A surface that mixes exposed aromatic rings with charges of both signs poses an awkward problem: a binder has to cover the greasy parts while satisfying the arginines and glutamates between them. The target here, a bacterial cyclophilin-like domain-containing protein, presented such a site across its strands and loops.

Target sequence: MNKQLVEIVVNNDINLTAQFEDNVTTKELISRMPFTIKMDNLYSREMCHRYGRGSLPIDNAKNRNYKVGDISYWPPMGSLVILYEQNGEVFEQQPIGHIDSDVSFFSKLGSVDVTFKLKN

Starting design, a helical minibinder of 63 residues: QNSRDLIREVERFLQSARNGDAVAQLRRFLEDFEVASDSEREELLEAMSEEFRKVKAALRAAQ

Predicted starting complex, target first:
Amino acid sequence: MNKQLVEIVVNNDINLTAQFEDNVTTKELISRMPFTIKMDNLYSREMCHRYGRGSLPIDNAKNRNYKVGDISYWPPMGSLVILYEQNGEVFEQQPIGHIDSDVSFFSKLGSVDVTFKLKN
Amino acid sequence: QNSRDLIREVERFLQSARNGDAVAQLRRFLEDFEVASDSEREELLEAMSEEFRKVKAALRAAQ
């Protein structure tokens, strides 16, 4: 099956398309769509929402590098992150998805509402 | 008391550790702790403590 396309709407203004992986974590996130979460801009690296430890199931979390545009889940705080800048860090990631379009605009944002919904 | 002791231990450990992927997750925990709310900090400390034990064990096994 092809990866599920997901529309990501930032601050009710900017629309992005992500391709979601197919794993236990993404299945749970997809079942909740459409949903809106508040994401904070942290570390000049990522937009982050903390669901809390143990909040989502995982099956493939390990320490990994990342590419700009990756969407990952960090299990220790249940953090869903959009990684918009590469700073060389490695951390535990369950792969969620990837945005191929330019994500550099995130660097200028503070805390924003982000909506995830299926794109068919 | 115990939370401050853990933070100091992790910081001291990182000062003596070489840069590398093995300790990278501990740096993320410290970053998150610095900006976390009071309610998030308790959960972070618990998770950080568990990771710290794992990292120390992994480095001993590699000697």

Nothing was tested at the bench; all structures and effects on binding were computed. In each round, a script mutated the current lead, meaning the best design up to that point. Mutated residues always belong to the binder, and their contact partners to the target.

## Round 1

Glu31→Met replaced a helix 2 residue that lay against target Tyr43 and formed a salt bridge with Arg45, close to the like charge of Glu89. With methionine installed, the binder was predicted to be about equivalent to the starting design, which remained the lead. Met31 kept the Tyr43 contact, and binder Asp21 gained a backbone hydrogen bond with target Asn63. Losing an attraction and a repulsion together may have evened out.

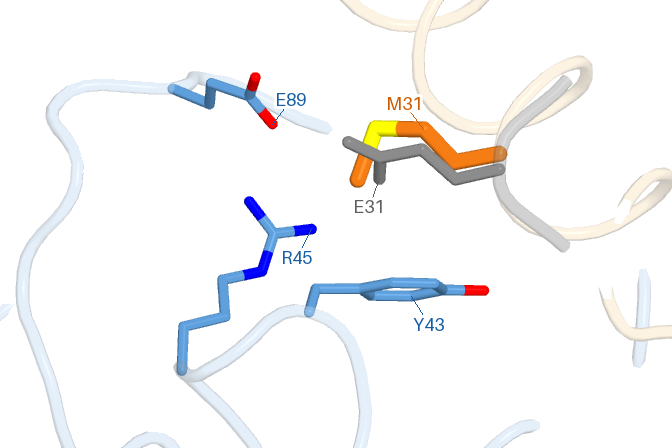
Glu31→Met, with the old side chain in gray, the new one in orange, and target Tyr43, Arg45 and Glu89 in blue. Each close-up shows one of several predicted models, with close polar atoms joined by dashes; the discussion ignores those that don't recur across predictions.

## Round 2

The mutations were Arg28→Trp + Val35→Trp + Glu46→Trp. Arg28 had rested on target Trp74 and Phe91, pairing with target Glu46 near Arg45. Val35 had touched Tyr43, while the binder's own Glu46 only grazed Arg53. In the model, this binder underperformed the current lead by a wide margin. It had no reliable placement, perhaps because three bulky indoles could not all be accommodated.

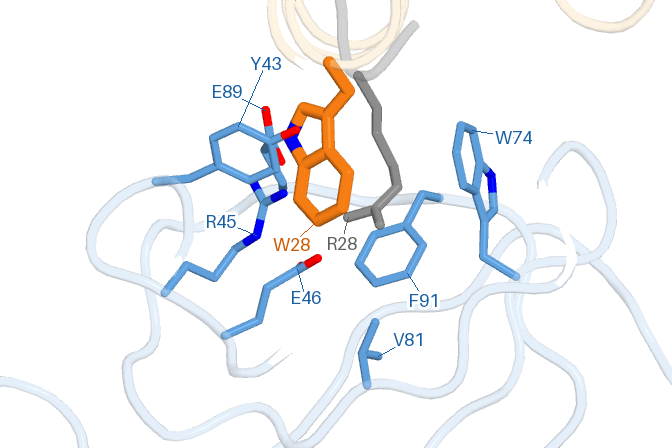
Arg28→Trp, with the variant laid onto the earlier pose near target Glu46, Trp74 and Phe91.

## Round 3

Ala24→Gly + Gln25→Asn + Glu31→Asp shortened three side chains on helix 2. Ala24 had touched target Val90, Gln25 had hydrogen-bonded to Trp74 and Glu92, and Glu31 had paired with Arg45. The variant was predicted to engage the target more strongly and became the current lead. Asn25 kept the hydrogen bonds and settled against Trp74, Gly24 made only glancing contacts, and Asp31 lost the salt bridge. Some packing elsewhere also disappeared, so the contacts did not readily explain the gain.

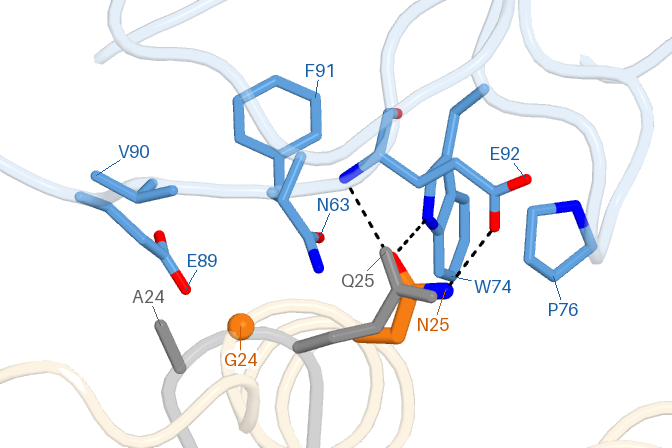
Gln25→Asn and Ala24→Gly beside target Trp74, Val90, Phe91 and Glu92.

## Round 4

Asn25→Leu + Arg28→Gln + Glu40→Arg altered the residue bonded to target Trp74 and Glu92, along with the salt-bridge partners of Glu46 and Arg50. The set was expected to make binding far inferior to that of the current lead. The binder adopted a different pose, with Gln28 against target Arg53, Leu25 just reaching it, and Arg40 occupying the old Arg28 site. That patch of Glu46, Trp74 and Phe91 may have attracted the new arginine at the expense of the original arrangement.

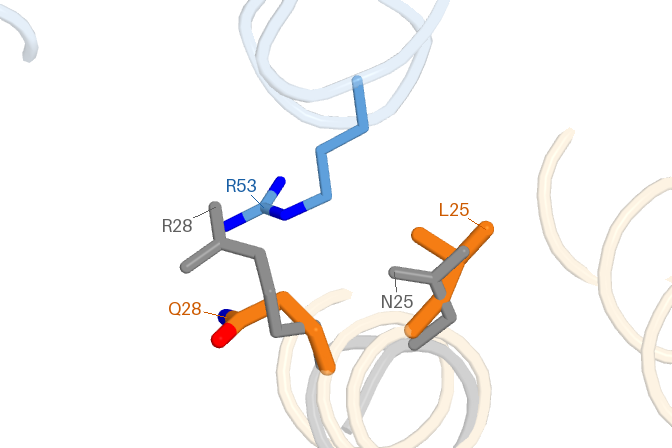
Arg28→Gln and Asn25→Leu near target Arg53, with the old binder laid onto the new pose.

## Round 5

Asn25→Leu + Asp31→Leu + Val35→Tyr changed the hydrogen-bonding partner of target Trp74 and Glu92 and two residues lying against Tyr43. With these installed, the binder was predicted to be much inferior, and its position became uncertain. Leucine's side chain cannot form hydrogen bonds, a plausible cost at position 25, although the other mutations may have contributed.

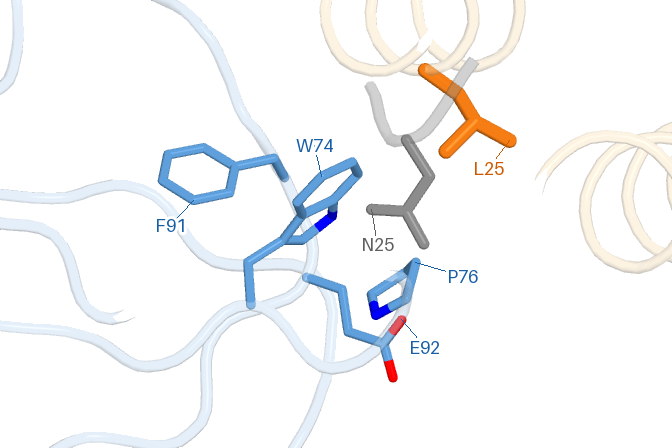
Asn25→Leu beside target Trp74, Pro76, Phe91 and Glu92.

## Round 6

Arg28→Ile, made alone, replaced the side chain that covered target Trp74 and Phe91 and paired with Glu46. The binder bearing it underperformed the current lead in the prediction. Ile28 still touched both rings, as well as Glu89, but offered Glu46 nothing. Binder Val35 lost Tyr43, and binder Glu40 and Glu50 lost their salt bridges to Arg50 and Arg53. Position 28 apparently needed a polar tip in addition to a packing surface.

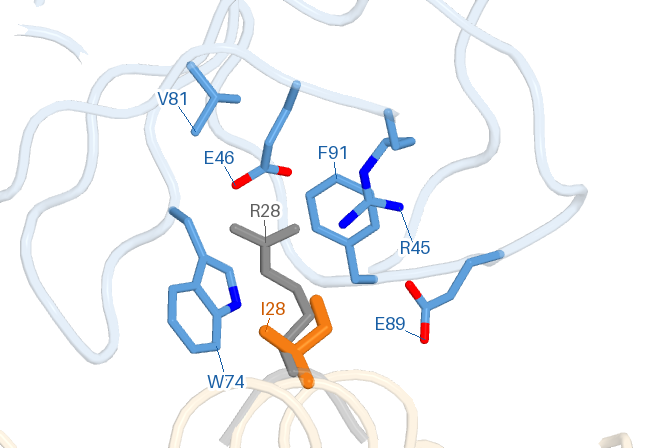
Arg28→Ile among target Glu46, Trp74, Glu89 and Phe91.

## Round 7

Asp31→Gln replaced an acid that sat on target Tyr43 near the negative charge of Glu89. The variant was computed to engage the target more strongly and was carried forward. Gln31 stayed on Tyr43, added a backbone hydrogen bond with it, and hydrogen-bonded to Arg45. The neutral amide probably relieved the repulsion while supplying a polar contact that methionine could not.

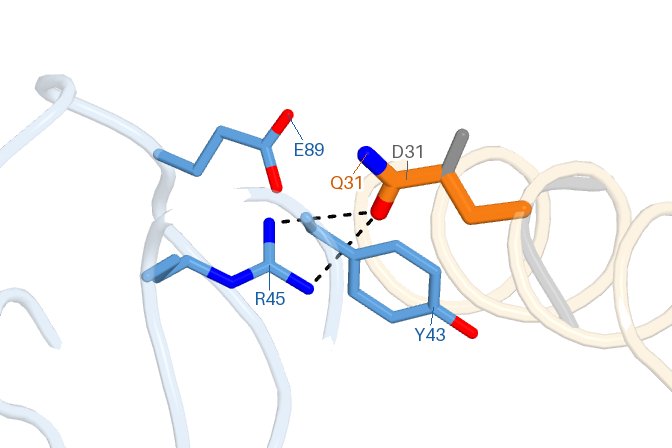
Asp31→Gln with target Tyr43, Arg45 and Glu89.

## Round 8

Asn25→Ser + Arg28→Asn + Phe29→Ile changed three residues surrounding target Trp74, of which Phe29 also covered Pro76 and Met77. In predicted binding, the combination left the design far inferior to the current lead. No dependable pose emerged. The smaller side chains may have fallen short of their partners, but their separate effects were unknown.

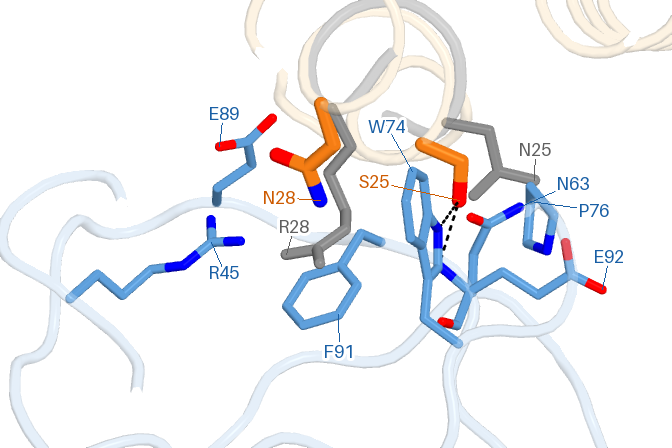
Arg28→Asn and Asn25→Ser near target Arg45, Trp74, Phe91 and Glu92.

## Round 9

Next came Asp21→Ser + Arg28→Val + Phe29→His. Asp21 had no consistent partner, whereas Arg28 and Phe29 both lay on target Trp74. With these mutations installed, the binder was expected to prove far weaker, and it could not be placed with confidence. Valine, like isoleucine, cannot bond to target Glu46, which may account for part of the loss.

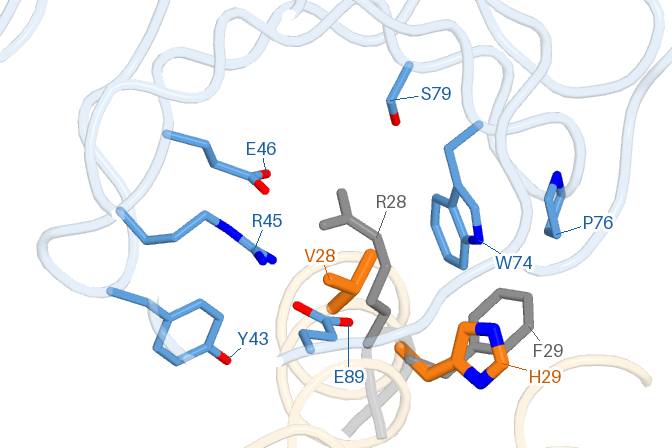
Arg28→Val and Phe29→His near target Glu46, Trp74 and Pro76.

## Round 10

Arg28→Pro + Asp32→His + Leu44→Arg involved both contact helices. Arg28 had paired with target Glu46, Asp32 had bonded to Tyr43 and Arg50, and Leu44 had rested on Met77. The modelled binder fell far behind the current lead and found no convincing pose. Proline may have distorted helix 2, and arginine was probably a poor match for the nonpolar Met77.

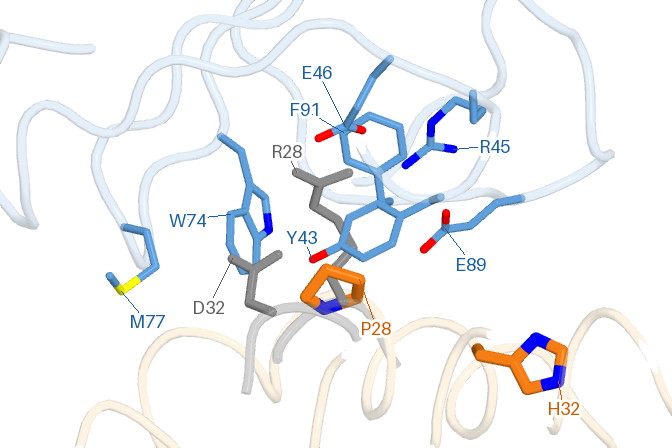
Arg28→Pro and Asp32→His with target Tyr43, Glu46, Trp74 and Met77.

## Round 11

Ala22→Leu + Phe29→Met + Val35→Ile exchanged one nonpolar set for another. Ala22 had brushed target Asn63, Phe29 had covered Trp74, Pro76 and Met77, and Val35 had met Tyr43. The variant was predicted to engage the target more strongly and took over as the current lead. Leu22 remained marginal, Met29 kept Trp74 and Pro76, and Ile35 reached Leu42 as well as Tyr43. Binder Glu43 also regained its packing against Arg53. Wider coverage by Ile35 may have helped, though no variant isolated it.

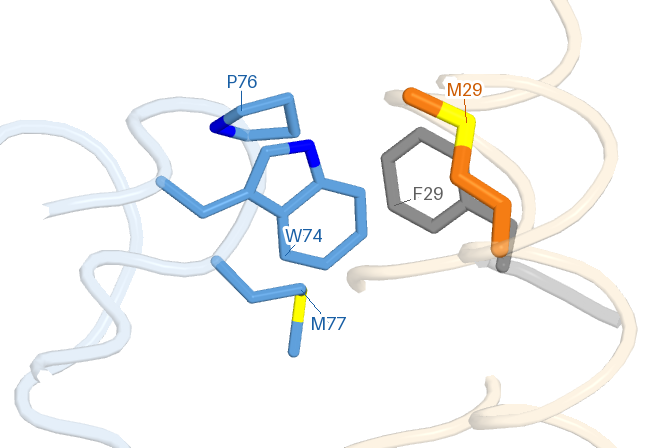
Phe29→Met beside target Trp74, Pro76 and Met77.

## Round 12

The mutations were Met29→Lys + Gln31→Ile + Asp32→Trp. Met29 had lain on target Trp74 and Pro76, while Gln31 and Asp32 had made polar bonds to Tyr43 and, respectively, Arg45 and Arg50. The computed result was a binder greatly inferior to the current lead, with no trustworthy pose. Placing a charge on a nonpolar patch while dismantling the neighboring polar network was a likely cause.

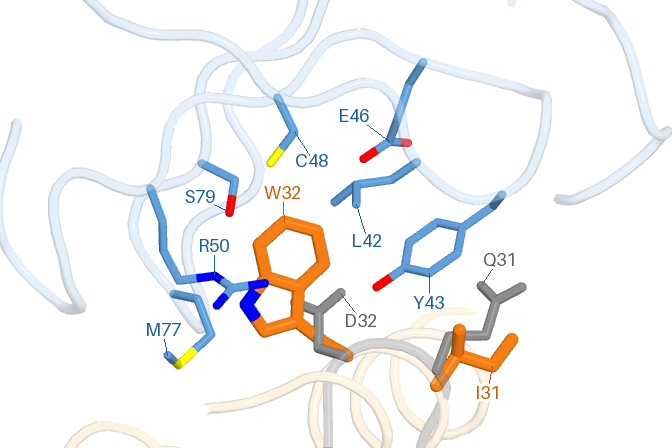
Asp32→Trp and Gln31→Ile, with the variant laid onto the earlier pose near target Leu42, Tyr43, Arg50 and Met77.

## Round 13

Arg27→Ala trimmed a helix 2 residue that only skimmed target Glu89. With alanine installed, the binder was predicted to be inferior. Ala27 had no stable contact, and binder Arg28 now leaned on Glu89. So faint an original contact hardly explained the loss, although a positive charge near Glu89 may have helped at a distance.

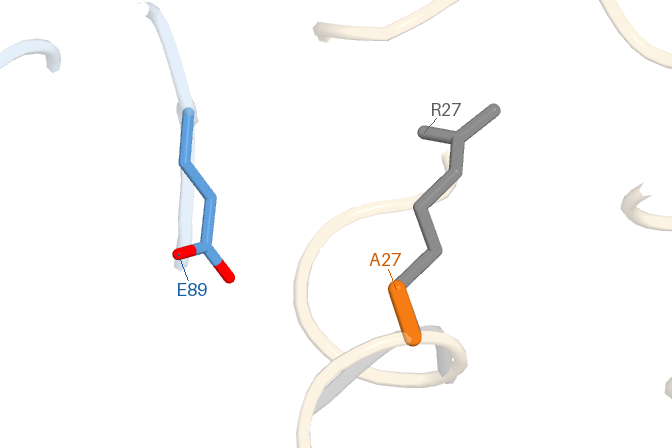
Arg27→Ala near target Glu89.

## Round 14

Asp21→Gln + Asp32→Tyr + Glu43→Gln removed three acids. Asp21 had contacted target Asn63 and Val90, Asp32 had bonded to Tyr43 and Arg50, and Glu43 had met Arg53 and Met77. The binder was predicted to perform much like the current lead, which was retained. Gln21 kept Val90, and Gln43 kept Met77 and a bond to the Arg53 backbone. Tyr32 hydrogen-bonded to Arg50 and lay against it and Met77, possibly offsetting the lost salt bridge and Tyr43 bonds.

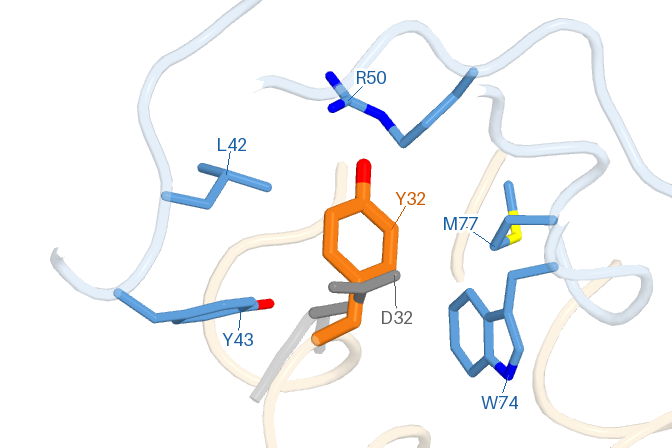
Asp32→Tyr among target Tyr43, Arg50, Trp74 and Met77.

## Round 15

This round combined Asn25→Asp + Arg28→Tyr + Ala47→Leu. Asn25 had bonded to target Trp74 and Glu92, Arg28 had paired with Glu46 beside the positive Arg45, and Ala47 had scarcely reached Arg53 and Pro76. In the model, the variant engaged the target more strongly, and it became the current lead.

Tyr28 nestled against Tyr43, Glu46, Trp74 and Phe91 and hydrogen-bonded to both Arg45 and Glu46. Asp25 preserved its hydrogen bonds despite the nearby charge of Glu92, and Leu47 lay on Arg53. Binder Arg27 gained a salt bridge to Glu89, while binder Glu43 lost its contacts. Tyrosine plausibly supplied packing and a polar tip without arginine's repulsion, but the gain could be assigned only to the set.

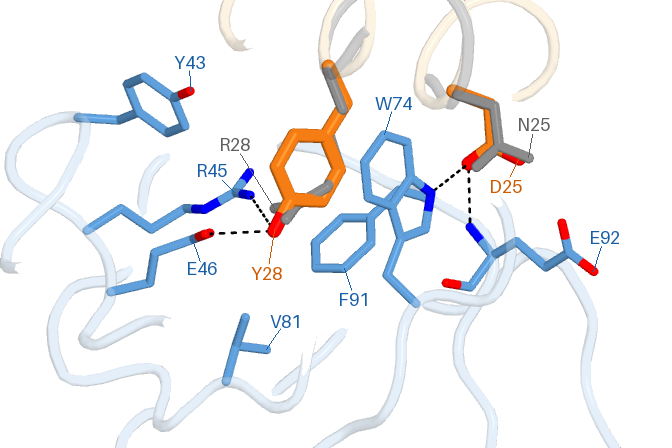
Arg28→Tyr and Asn25→Asp among target Tyr43, Arg45, Glu46, Trp74, Phe91 and Glu92.

## Round 16

Asp25→Met + Glu40→Gln + Leu47→Asp changed, in turn, the partners of target Trp74 and Glu92, of Arg50 and Met77, and of Arg53. The set was expected to make binding far poorer than that of the current lead, and no credible pose was found. Giving up hydrogen bonds, a salt bridge and nonpolar packing at once may have been too costly.

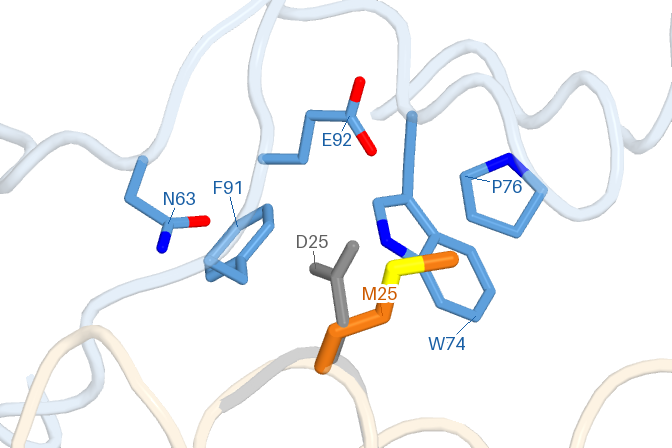
Asp25→Met, with the variant laid onto the earlier pose near target Trp74, Phe91 and Glu92.

## The design and its interface

The best design overall came from round 15 and was predicted to bind far better than the start. It carried Ala22→Leu + Ala24→Gly + Gln25→Asp + Arg28→Tyr + Phe29→Met + Glu31→Gln + Val35→Ile + Ala47→Leu, and its interface was modelled with confidence.

Final sequence: QNSRDLIREVERFLQSARNGDLVGDLRYMLQDFEIASDSEREELLELMSEEFRKVKAALRAAQ

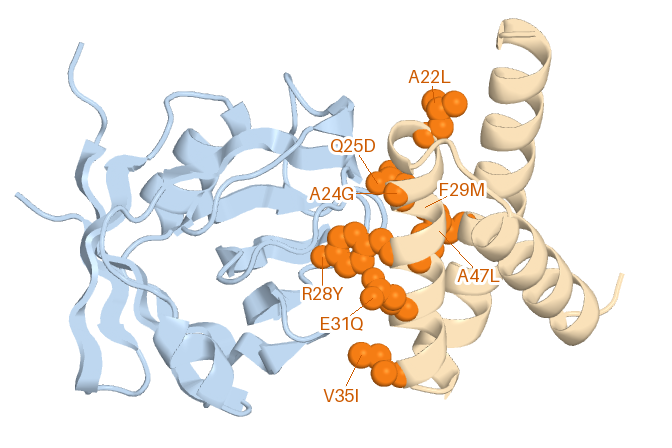
The final complex, with the target in pale blue, the binder in pale orange, and side chains that differ from the start as orange spheres.

The predictions favored an interface centered on binder helix 2. Position 28 did best with a side chain that covered target Trp74 and Phe91 and brought a polar tip to Glu46, as tyrosine and arginine did. Position 25 suited asparagine or aspartate, bonded to Trp74 and Glu92, and position 31 suited neutral glutamine on Tyr43. Nonpolar residues at 29 and 35 covered Trp74 and Pro76, and Leu42 and Tyr43, respectively. Arginine beat alanine at 27, near Glu89, while position 32 could meet Arg50 with aspartate or, in one combination, tyrosine. Helix 3 added support through Glu40 on target Arg50, Leu44 on Met77 and Leu47 on Arg53.

The predictions argued against a short or purely aliphatic residue at 28. On the weaker evidence of combined mutations, they also disfavored tryptophan or proline there, nonpolar residues at 25, lysine at 29, and stripping away several polar contacts at once.